Target, a bacterial molybdopterin synthase sulfur carrier subunit: MNAKVRVLFFGRLKDVTGLEEIYISDVKDVESLKKLLFVKFPKLSQEKFSVAINYEIIFGNENLKDNDEIALIPPVSGG

Starting antibody Fv, numbered sequentially along each chain: VH: EVQLQQSGAELVRPGALVKLSCKASGFSITDAPIHWVKQRPEQGLEWIGWIDPEDDEIIYDPRFRGKASITADTSSNTAYLQLSSLTSEDAAVYYCATDLIPDDVLGDYWGQGTTLTVSA VL: DIQMTQSPSSLFASLGGKVTITCKASQDVDHELAWFQHKPGKGPRLLIHYPFIRMPGIPSRFSGSGSGRDYSFSISNLEPEDIATYYCLQEQKPSTFGGGTKLEIK

In silico complex, binder last:
């Protein structure tokens, strides 16, 4: 049930976390992943962003699978 | 429902000035940047500039500095594009757009376009 | 400013086929690139953002890739509704559109 996933940070979120990517183990769903990320990167909890699983934007909470790629996407600033 | 409603078609003389409007509904223009885009059949899409509501920063493509002036009026929830010293090169369709990607509502939104014709 | 070279300028393709469009930037744009669809009489529509991420409601037959200066966009299983002009946009400021690619389906 718990997955190892690759998390990708885009735009300003790279500066907030200091990373372009991180691997997170032992997560079951998007909400659990967010909680782990906010503990690891407290300033991230103050950011607005959308979540994509394997290049598709999702709404709400979804289960994660091993090797899922999770993108955190800030609001688009500029066209 | 998020919408951007642009002002109607304009027919203007060379050398004149025109002010195009873009009225937002379903959101406040203080919540998202407003972009302006020029479209001509032979030249495609050109980014003119944007206004960032967070700090009122305005950025123009260098080719539109001195030609375009972008403003916003939060009380009427309307953004404006002013074009000065009009020539035939300014005849185009002008779009306003916003990048609304909030936590629970996603998408780009574009106005319907305003056609500007510059007569001799 | 950053120049965007988009190719090809036009394409003819068959229903059910696949097309690929490319954009090359004059400098590294660090994945700040989007792909738009534009049909006559309507405003442009954002399809793909941060060159990989499909916007909500965009079918998976639309895809993007790339990094640095070199980006590509593909449409597979072409349908009649895909007839449009497609543009890349680099999103650093000031932003720059590519020259566009007009797609026609026989």
């Amino acid at each position: 049930m718990n997955a190892k996933v690759r998390v990708l940070f885009f735009g300003r979120l790279k500066d907030v976390t200091g990373l372009e990517e991180i691997y997170i183990s032992d997560v079951k769903d998007v909400e659990s992943l967010k909680k782990l990320l906010f503990v690891k990167f407290p300033k991230l909890s103050q950011e607005k962003f959308s979540v994509a699983i394997n290049y598709e934007i999702i709404f709400g909470n979804e289960n994660l699978k091993d090797n899922d790629e999770i993108a955190l996407i800030p609001p688009v600033s500029g066209g | 429902e998020v919408q951007l409603q642009q002002s109607g078609a304009e027919l203007v003389r060379p050398g004149a000035l025109v002010k195009l409007s873009c009225k937002a509904s379903g959101f406040s223009i203080t919540d998202a940047p407003i972009h302006w885009v020029k479209q001509r059949p032979e030249q495609g899409l050109e980014w003119i500039g944007w206004i960032d509501p967070e700090d009122d920063e305005i950025i123009y493509d260098p080719r539109f500095r001195g030609k375009a002036s972008i403003t916003a009026d939060t009380s009427s929830n309307t953004a404006y594009l002013q074009l000065s010293s009009l020539t035939s090169e300014d005849a185009a369709v002008y779009y306003c757009a916003t990048d609304l990607i909030p936590d629970d509502v996603l998408g780009d939104y574009w106005g319907q376009g305003t056609t500007l014709t510059v007569s001799a | 400013d950053i120049q965007m070279t988009q190719s090809p300028s036009s394409l003819f393709a068959s229903l059910g086929g696949k097309v690929t469009i490319t954009c090359k930037a004059s400098q590294d744009v660090d994945h700040e690139l989007a792909w738009f669809q534009h049909k006559p009489g309507k405003g442009p529509r954002l399809l793909i953002h941060y060159p990989f991420i499909r916007m909500p409601g965009i079918p998976s037959r639309f895809s993007g890739s790339g990094s640095g200066r070199d980006y590509s966009f593909s449409i597979s299983n072409l349908e009649p509704e895909d007839i449009a002009t497609y543009y890349c946009l680099q999103e650093q400021k000031p932003s720059t559109f590519g020259g566009g690619t007009k797609l026609e389906i026989k």

The site spanned the target's Phe10, Gly11 and Lys14, the stretch from Ser50 to Phe59, and the tail from Ile73 onward. Light-chain CDR-L2 made most of the starting contacts, while heavy-chain Trp50 and Asp99 met the tail. All structures and outcomes here were model predictions, not experimental results.

The light-chain Ile53→Val + Leu89→Tyr variant was predicted to bind less avidly than the starting design. Ile53 had rested against target Ala52, Tyr55, Ile57 and Ile73; Leu89 had no regular contact. Valine may have underfilled that hydrophobic patch, but the complex could not be placed reliably.

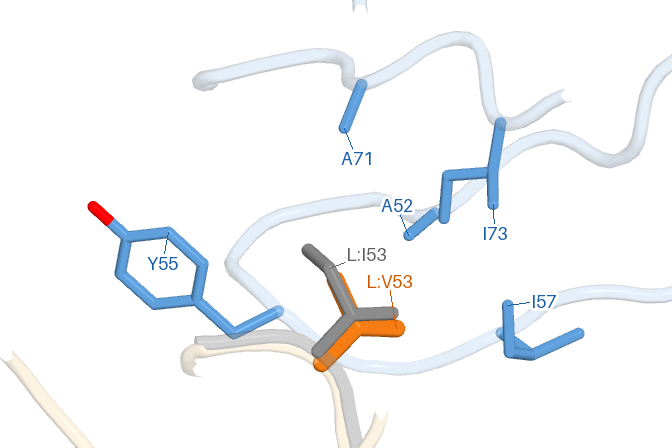
Light-chain Ile53→Val near target Ala52, Tyr55, Ile57 and Ile73, with the old side chain gray, the new one orange and target residues blue. Only one of the repeated predictions is pictured each time, with dashes for its possible hydrogen bonds; a bond that most other predictions lack is treated as absent in the text.

Relative to the start, heavy-chain Asp103→Phe + light-chain Asp30→Gly + Phe52→Leu + Leu89→Asn made a poorer predicted binder. Glycine could not keep Asp30's salt bridge to target Lys14, and leucine removed a ring beside target Phe10 and Tyr55. An uncertain pose left the cause open.

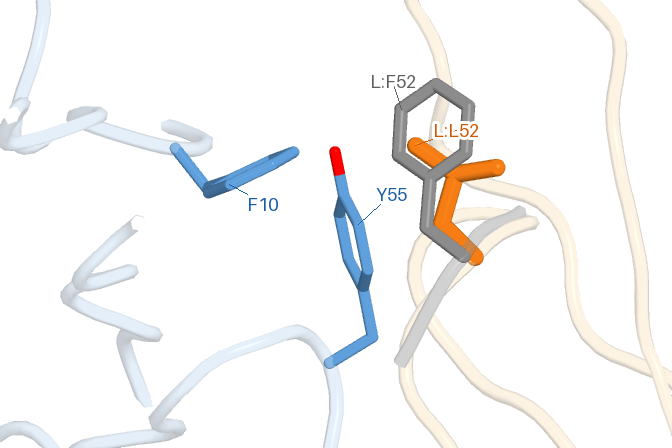
Light-chain Phe52→Leu beside target Phe10 and Tyr55.

With light-chain Phe52→Tyr + Pro56→Gly, predicted affinity sank below the start. Pro56 had lain against target Ile57 and Phe59. Glycine offers less surface and may have loosened CDR-L2, though no dependable pose emerged.

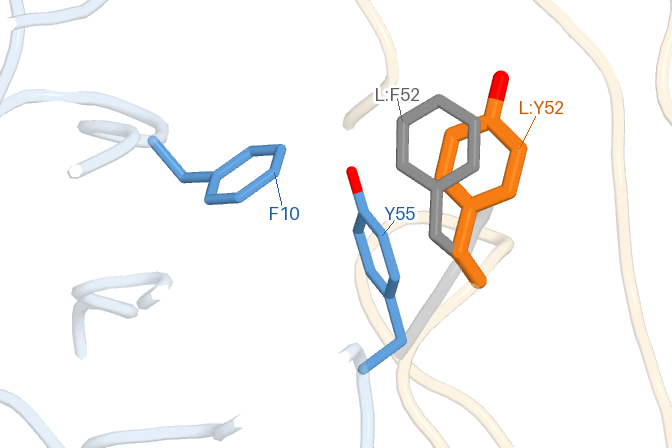
Light-chain Phe52→Tyr beside target Phe10 and Tyr55.

Set against the start, light-chain Phe52→Met + Arg54→Ser came out behind in modelled affinity. Arg54 had hydrogen-bonded to target Tyr55 backbone to backbone, which serine could in principle also do. The binding geometry was too uncertain to explain the loss.

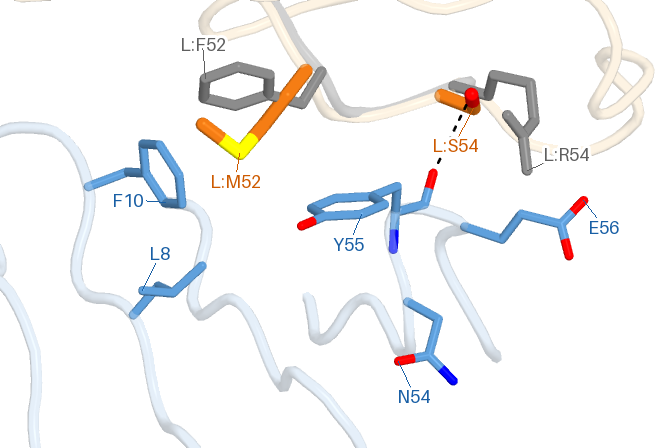
Light-chain Arg54→Ser + Phe52→Met near target Phe10, Tyr55 and Glu56.

Heavy-chain His35→Gln + light-chain Asp30→Tyr was expected to leave the antibody less able to bind. His35 had made no lasting contact, whereas tyrosine removed the charge paired with target Lys14. The pose was again unresolved, and the start remained the working design.

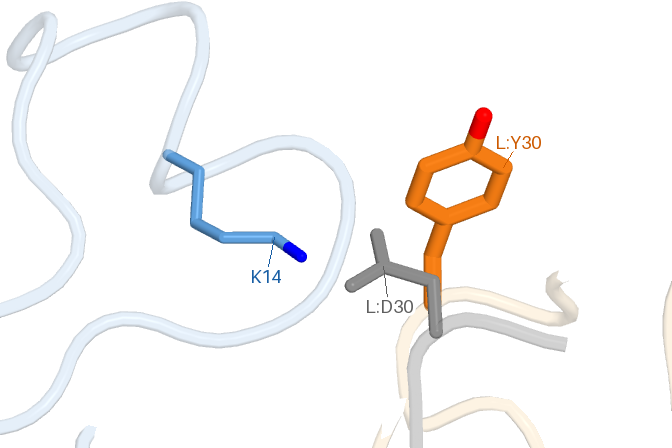
Light-chain Asp30→Tyr beside target Lys14.

Given heavy-chain Asp99→Glu + Pro102→Ile, the antibody was predicted to bind far better, and this became the working design. In CDR-H3, Glu99 kept the contact with target Val76 and added a hydrogen bond to its backbone, perhaps through longer reach. Ile102 gave up a faint contact with target Ser50, but neighbouring Ile101 gained target Phe49 and Pro75, and Leu106 also gained Pro75. The pair may have reseated the loop.

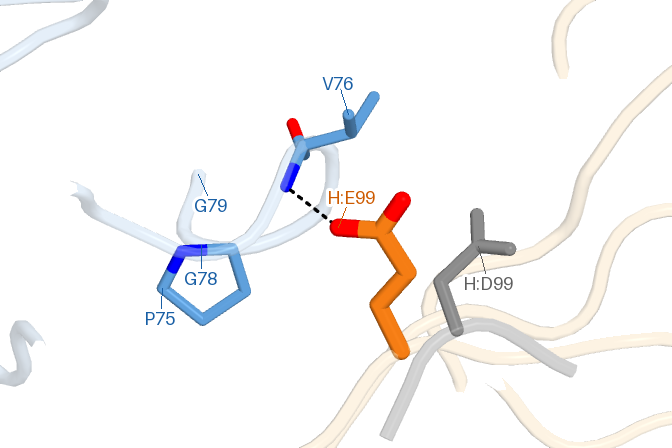
Heavy-chain Asp99→Glu near target Pro75, Val76, Gly78 and Gly79.

The heavy-chain Pro33→Ala + Thr98→Asp + Glu99→Asp + light-chain Arg54→His variant was predicted to bind far less avidly than the working design. The pose shifted: heavy-chain positions 33 and 50 lost target Ser77, and position 99 lost Val76. His54 kept backbone bonding but lacked arginine's salt bridge to target Glu56. New contacts elsewhere apparently did not compensate.

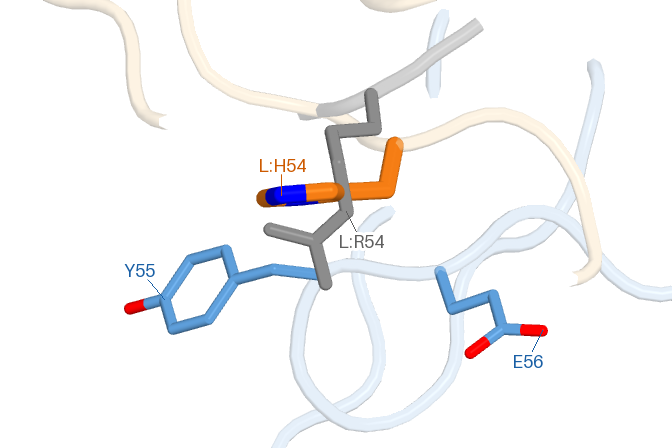
Light-chain Arg54→His beside target Tyr55 and Glu56.

Relative to the working design, heavy-chain Asp104→Ile + Val105→Ile + Leu106→Met + light-chain Tyr50→Phe made a much poorer predicted binder. Heavy-chain positions 104 and 106 both lost backbone hydrogen bonds to target Ser50, and 106 left Pro75. Phe50 kept tyrosine's nonpolar contacts, so a disturbed CDR-H3 was a plausible cause, although the missing hydroxyl could also have mattered.

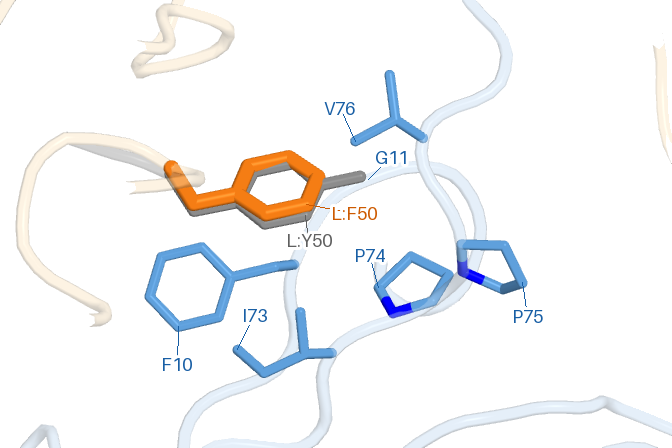
Light-chain Tyr50→Phe among target Phe10, Gly11, Ile73 and Pro74.

With heavy-chain Pro33→Lys + light-chain Asp30→Gln + Tyr50→Trp + Ile53→Ser, predicted affinity fell far below the working design. Neutral Gln30 lost the salt bridge to target Lys14, and Trp50 traded target Ile73 for Val76. Small, polar Ser53 retained only target Ile57 from its hydrophobic patch. Any of these could have contributed.

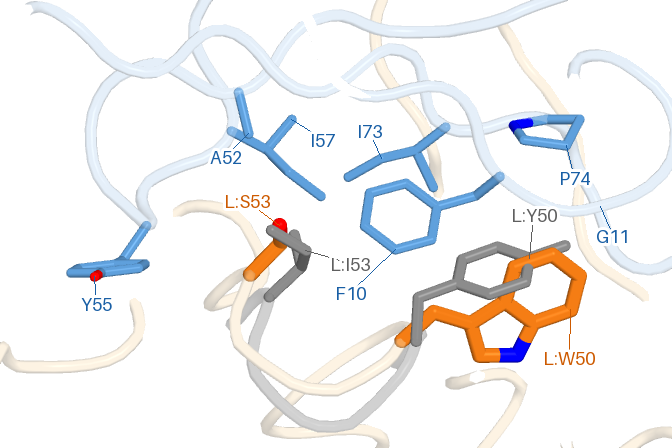
Light-chain Tyr50→Trp + Ile53→Ser near target Phe10, Tyr55, Ile57 and Ile73.

Set against the working design, heavy-chain Trp50→Leu + light-chain Glu91→Tyr came out behind in computed affinity. Tyr91, in CDR-L3, still met target Val76. In CDR-H2, Leu50 lost target Ser77 and only grazed Gly78, suggesting that the tail favored a broad ring there.

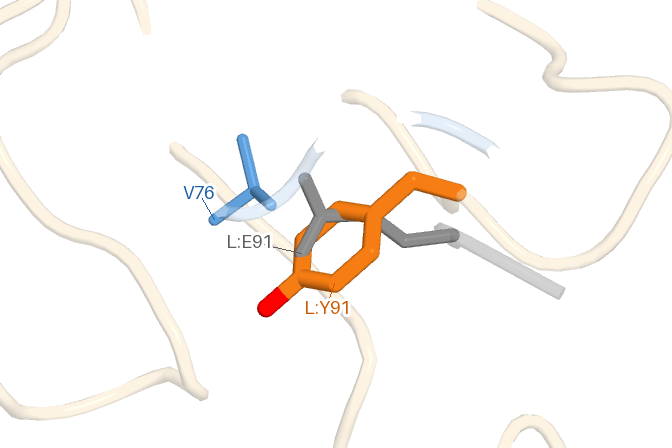
Light-chain Glu91→Tyr beside target Val76.

Heavy-chain Leu106→Lys + light-chain Tyr50→His was expected to leave the antibody far less able to bind. Leu106 had met target Pro75, and Tyr50 had covered target Phe10, Gly11, Ile73 and Pro74. More polar side chains probably suited these nonpolar surfaces badly, but no trustworthy pose was available.

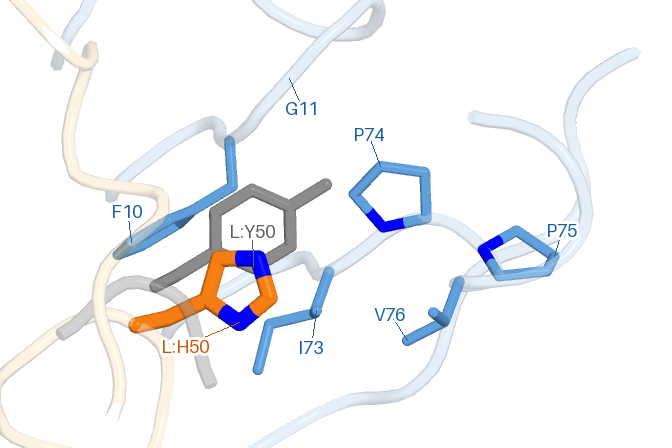
Light-chain Tyr50→His among target Phe10, Gly11, Ile73 and Pro74.

Given heavy-chain Gly107→Arg + light-chain Glu91→Leu, the antibody was predicted to bind better, and both were carried forward. Leu91 kept the contact with target Val76, replacing a charge with a plausibly better-matched hydrocarbon. Arg107 only brushed target Phe59. Light-chain Glu32 also gained a salt bridge to target Lys14 and a hydrogen bond to the Gly11 backbone.

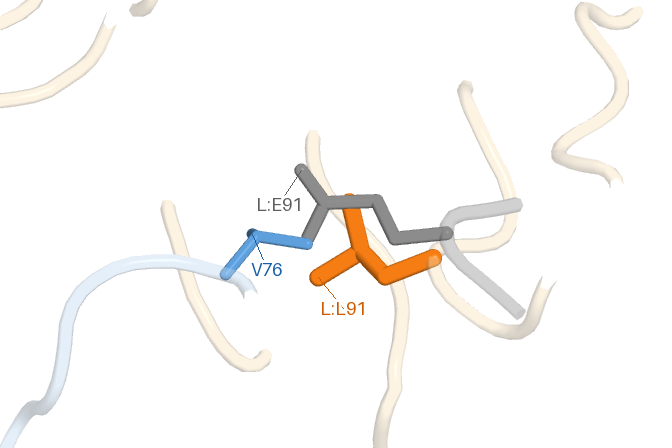
Light-chain Glu91→Leu beside target Val76.

The heavy-chain Pro53→Leu + Ile101→Val + light-chain Phe52→Ile + Lys93→Met variant was predicted to bind more avidly, and became the working design. Val101 retained target Lys48, Phe49 and Pro75. Ile52 kept target Tyr55 but lost Phe10, so a ring was evidently dispensable there. Leu53 and Met93 made little or no contact. The gain may have been indirect, since heavy-chain Asp104 acquired a salt bridge to target Lys34 and light-chain Pro56 engaged target Phe59.

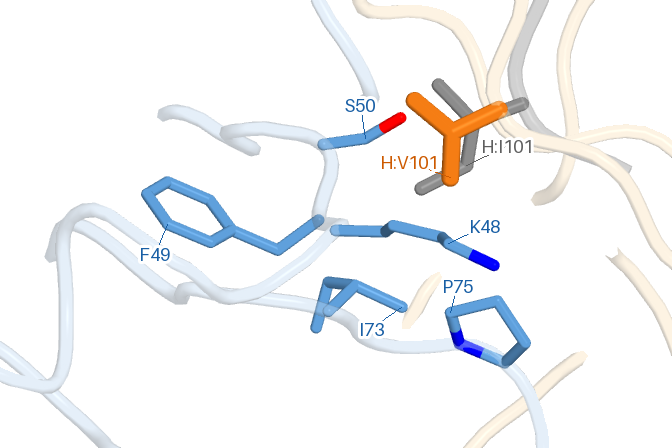
Heavy-chain Ile101→Val near target Lys48, Phe49 and Pro75.

Relative to the working design, light-chain Arg54→Leu + Pro56→Glu made a poorer predicted binder. Leu54 preserved backbone bonding but lost the salt bridge to target Glu56. The new glutamate left target Phe59 and scarcely reached Ile57, consistent with a charge being ill suited to that hydrophobic spot.

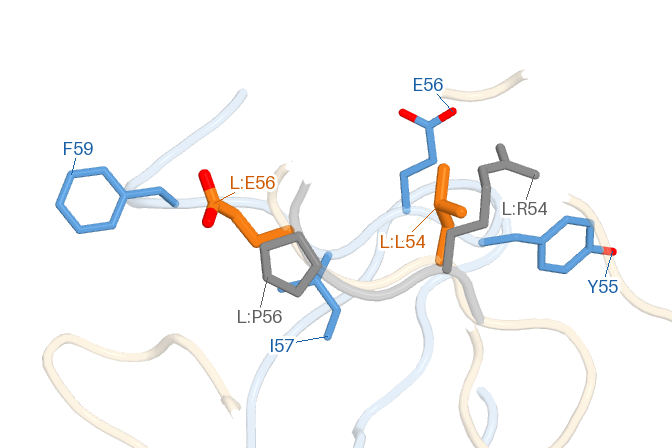
Light-chain Arg54→Leu + Pro56→Glu near target Tyr55, Glu56, Ile57 and Phe59.

With heavy-chain Trp50→Phe + light-chain Glu32→Leu, predicted affinity sank below the working design. Tryptophan had spanned target Val76, Ser77 and Gly78, whereas the smaller ring reached only Ser77. Leu32 gave up the salt bridge to target Lys14. The two effects could not be separated.

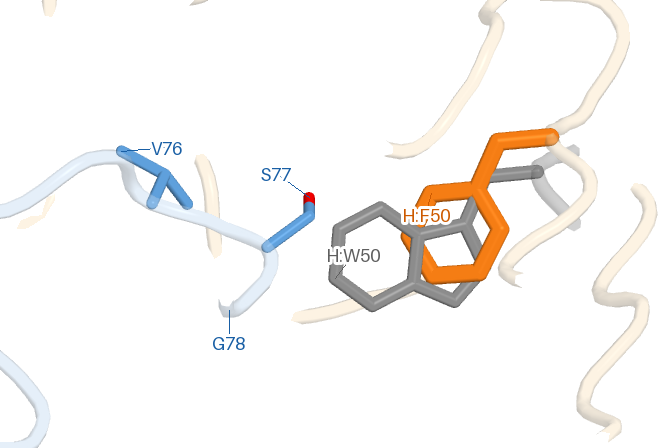
Heavy-chain Trp50→Phe near target Val76, Ser77 and Gly78.

Set against the working design, light-chain His49→Glu + Tyr50→Trp came out far behind in modelled affinity. The new tryptophan kept tyrosine's contacts, including a hydrogen bond to the target Pro74 backbone, and added Val76. Glu49, in the framework, pressed a charge against that valine, while heavy-chain Trp50 and Glu99 lost their packing there. Crowding or charge burial may have been responsible.

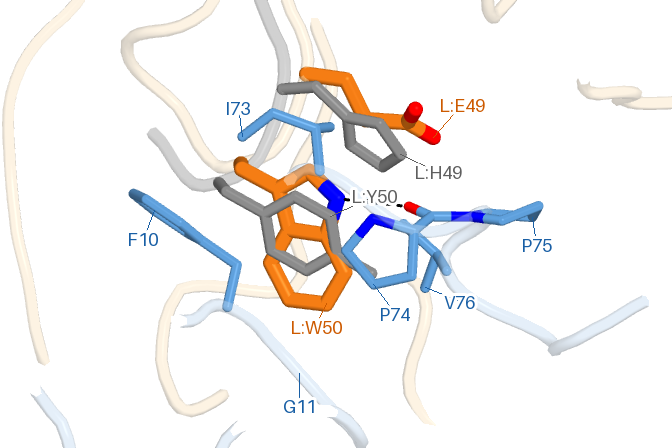
Light-chain Tyr50→Trp + His49→Glu near target Phe10, Ile73, Pro74 and Val76.

Heavy-chain Glu99→Asp + light-chain Leu91→Glu was expected to leave the antibody less able to bind. Asp99 retained its contacts, so the hydrogen bond to target Val76 did not strictly require glutamate. Glu91 made only slight contact with Val76, and heavy-chain Asp31 lost a hydrogen bond to target Lys48. This fitted a preference for leucine at 91 without isolating it.

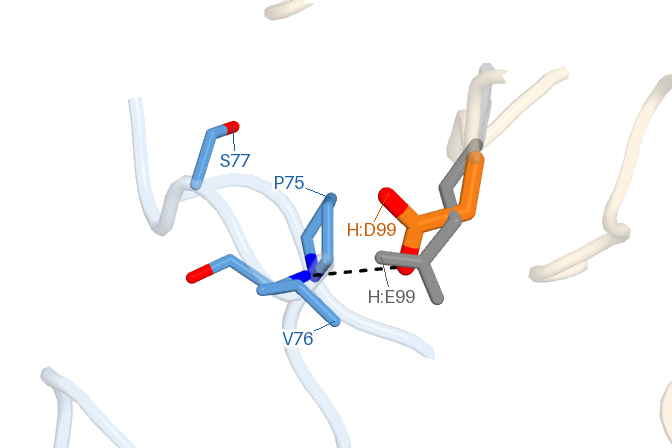
Heavy-chain Glu99→Asp near target Pro75, Val76 and Ser77.

The best design overall carried heavy-chain Pro53→Leu + Asp99→Glu + Ile101→Val + Pro102→Ile + Gly107→Arg and light-chain Phe52→Ile + Glu91→Leu + Lys93→Met. It had a confidently modelled interface and was predicted to bind far better than the start.

Final sequence: VH: EVQLQQSGAELVRPGALVKLSCKASGFSITDAPIHWVKQRPEQGLEWIGWIDLEDDEIIYDPRFRGKASITADTSSNTAYLQLSSLTSEDAAVYYCATELVIDDVLRDYWGQGTTLTVSA VL: DIQMTQSPSSLFASLGGKVTITCKASQDVDHELAWFQHKPGKGPRLLIHYPIIRMPGIPSRFSGSGSGRDYSFSISNLEPEDIATYYCLQLQMPSTFGGGTKLEIK

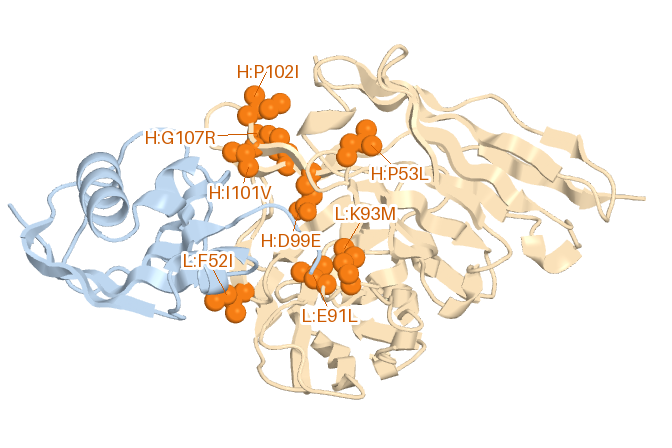
The whole final complex, with the target pale blue, the binder pale orange and side chains that differ from the start as orange spheres.

Substitutions always came in groups, so single-position preferences remained inferences. At the target's tail, the predictions favored heavy-chain Trp50 across Val76 to Gly78, heavy-chain Glu99 bonding to the Val76 backbone, and light-chain Leu91 against its side chain. They favored aliphatic heavy-chain residues at 101 and 106 around target Pro75, with CDR-H3 backbone bonds to target Ser50 intact.

On the light chain, they favored Tyr50 over target Phe10 and Pro74, Ile53 in the hydrophobic patch, and Pro56 against target Ile57 and Phe59. Every variant replacing Tyr50 fared far worse. Favored charge pairs were light-chain Asp30 and Glu32 with target Lys14, light-chain Arg54 with target Glu56, and heavy-chain Asp104 with target Lys34. The predictions argued against breaking these pairs, shrinking heavy-chain Trp50 or light-chain Ile53, and placing charged side chains against the target's nonpolar surfaces.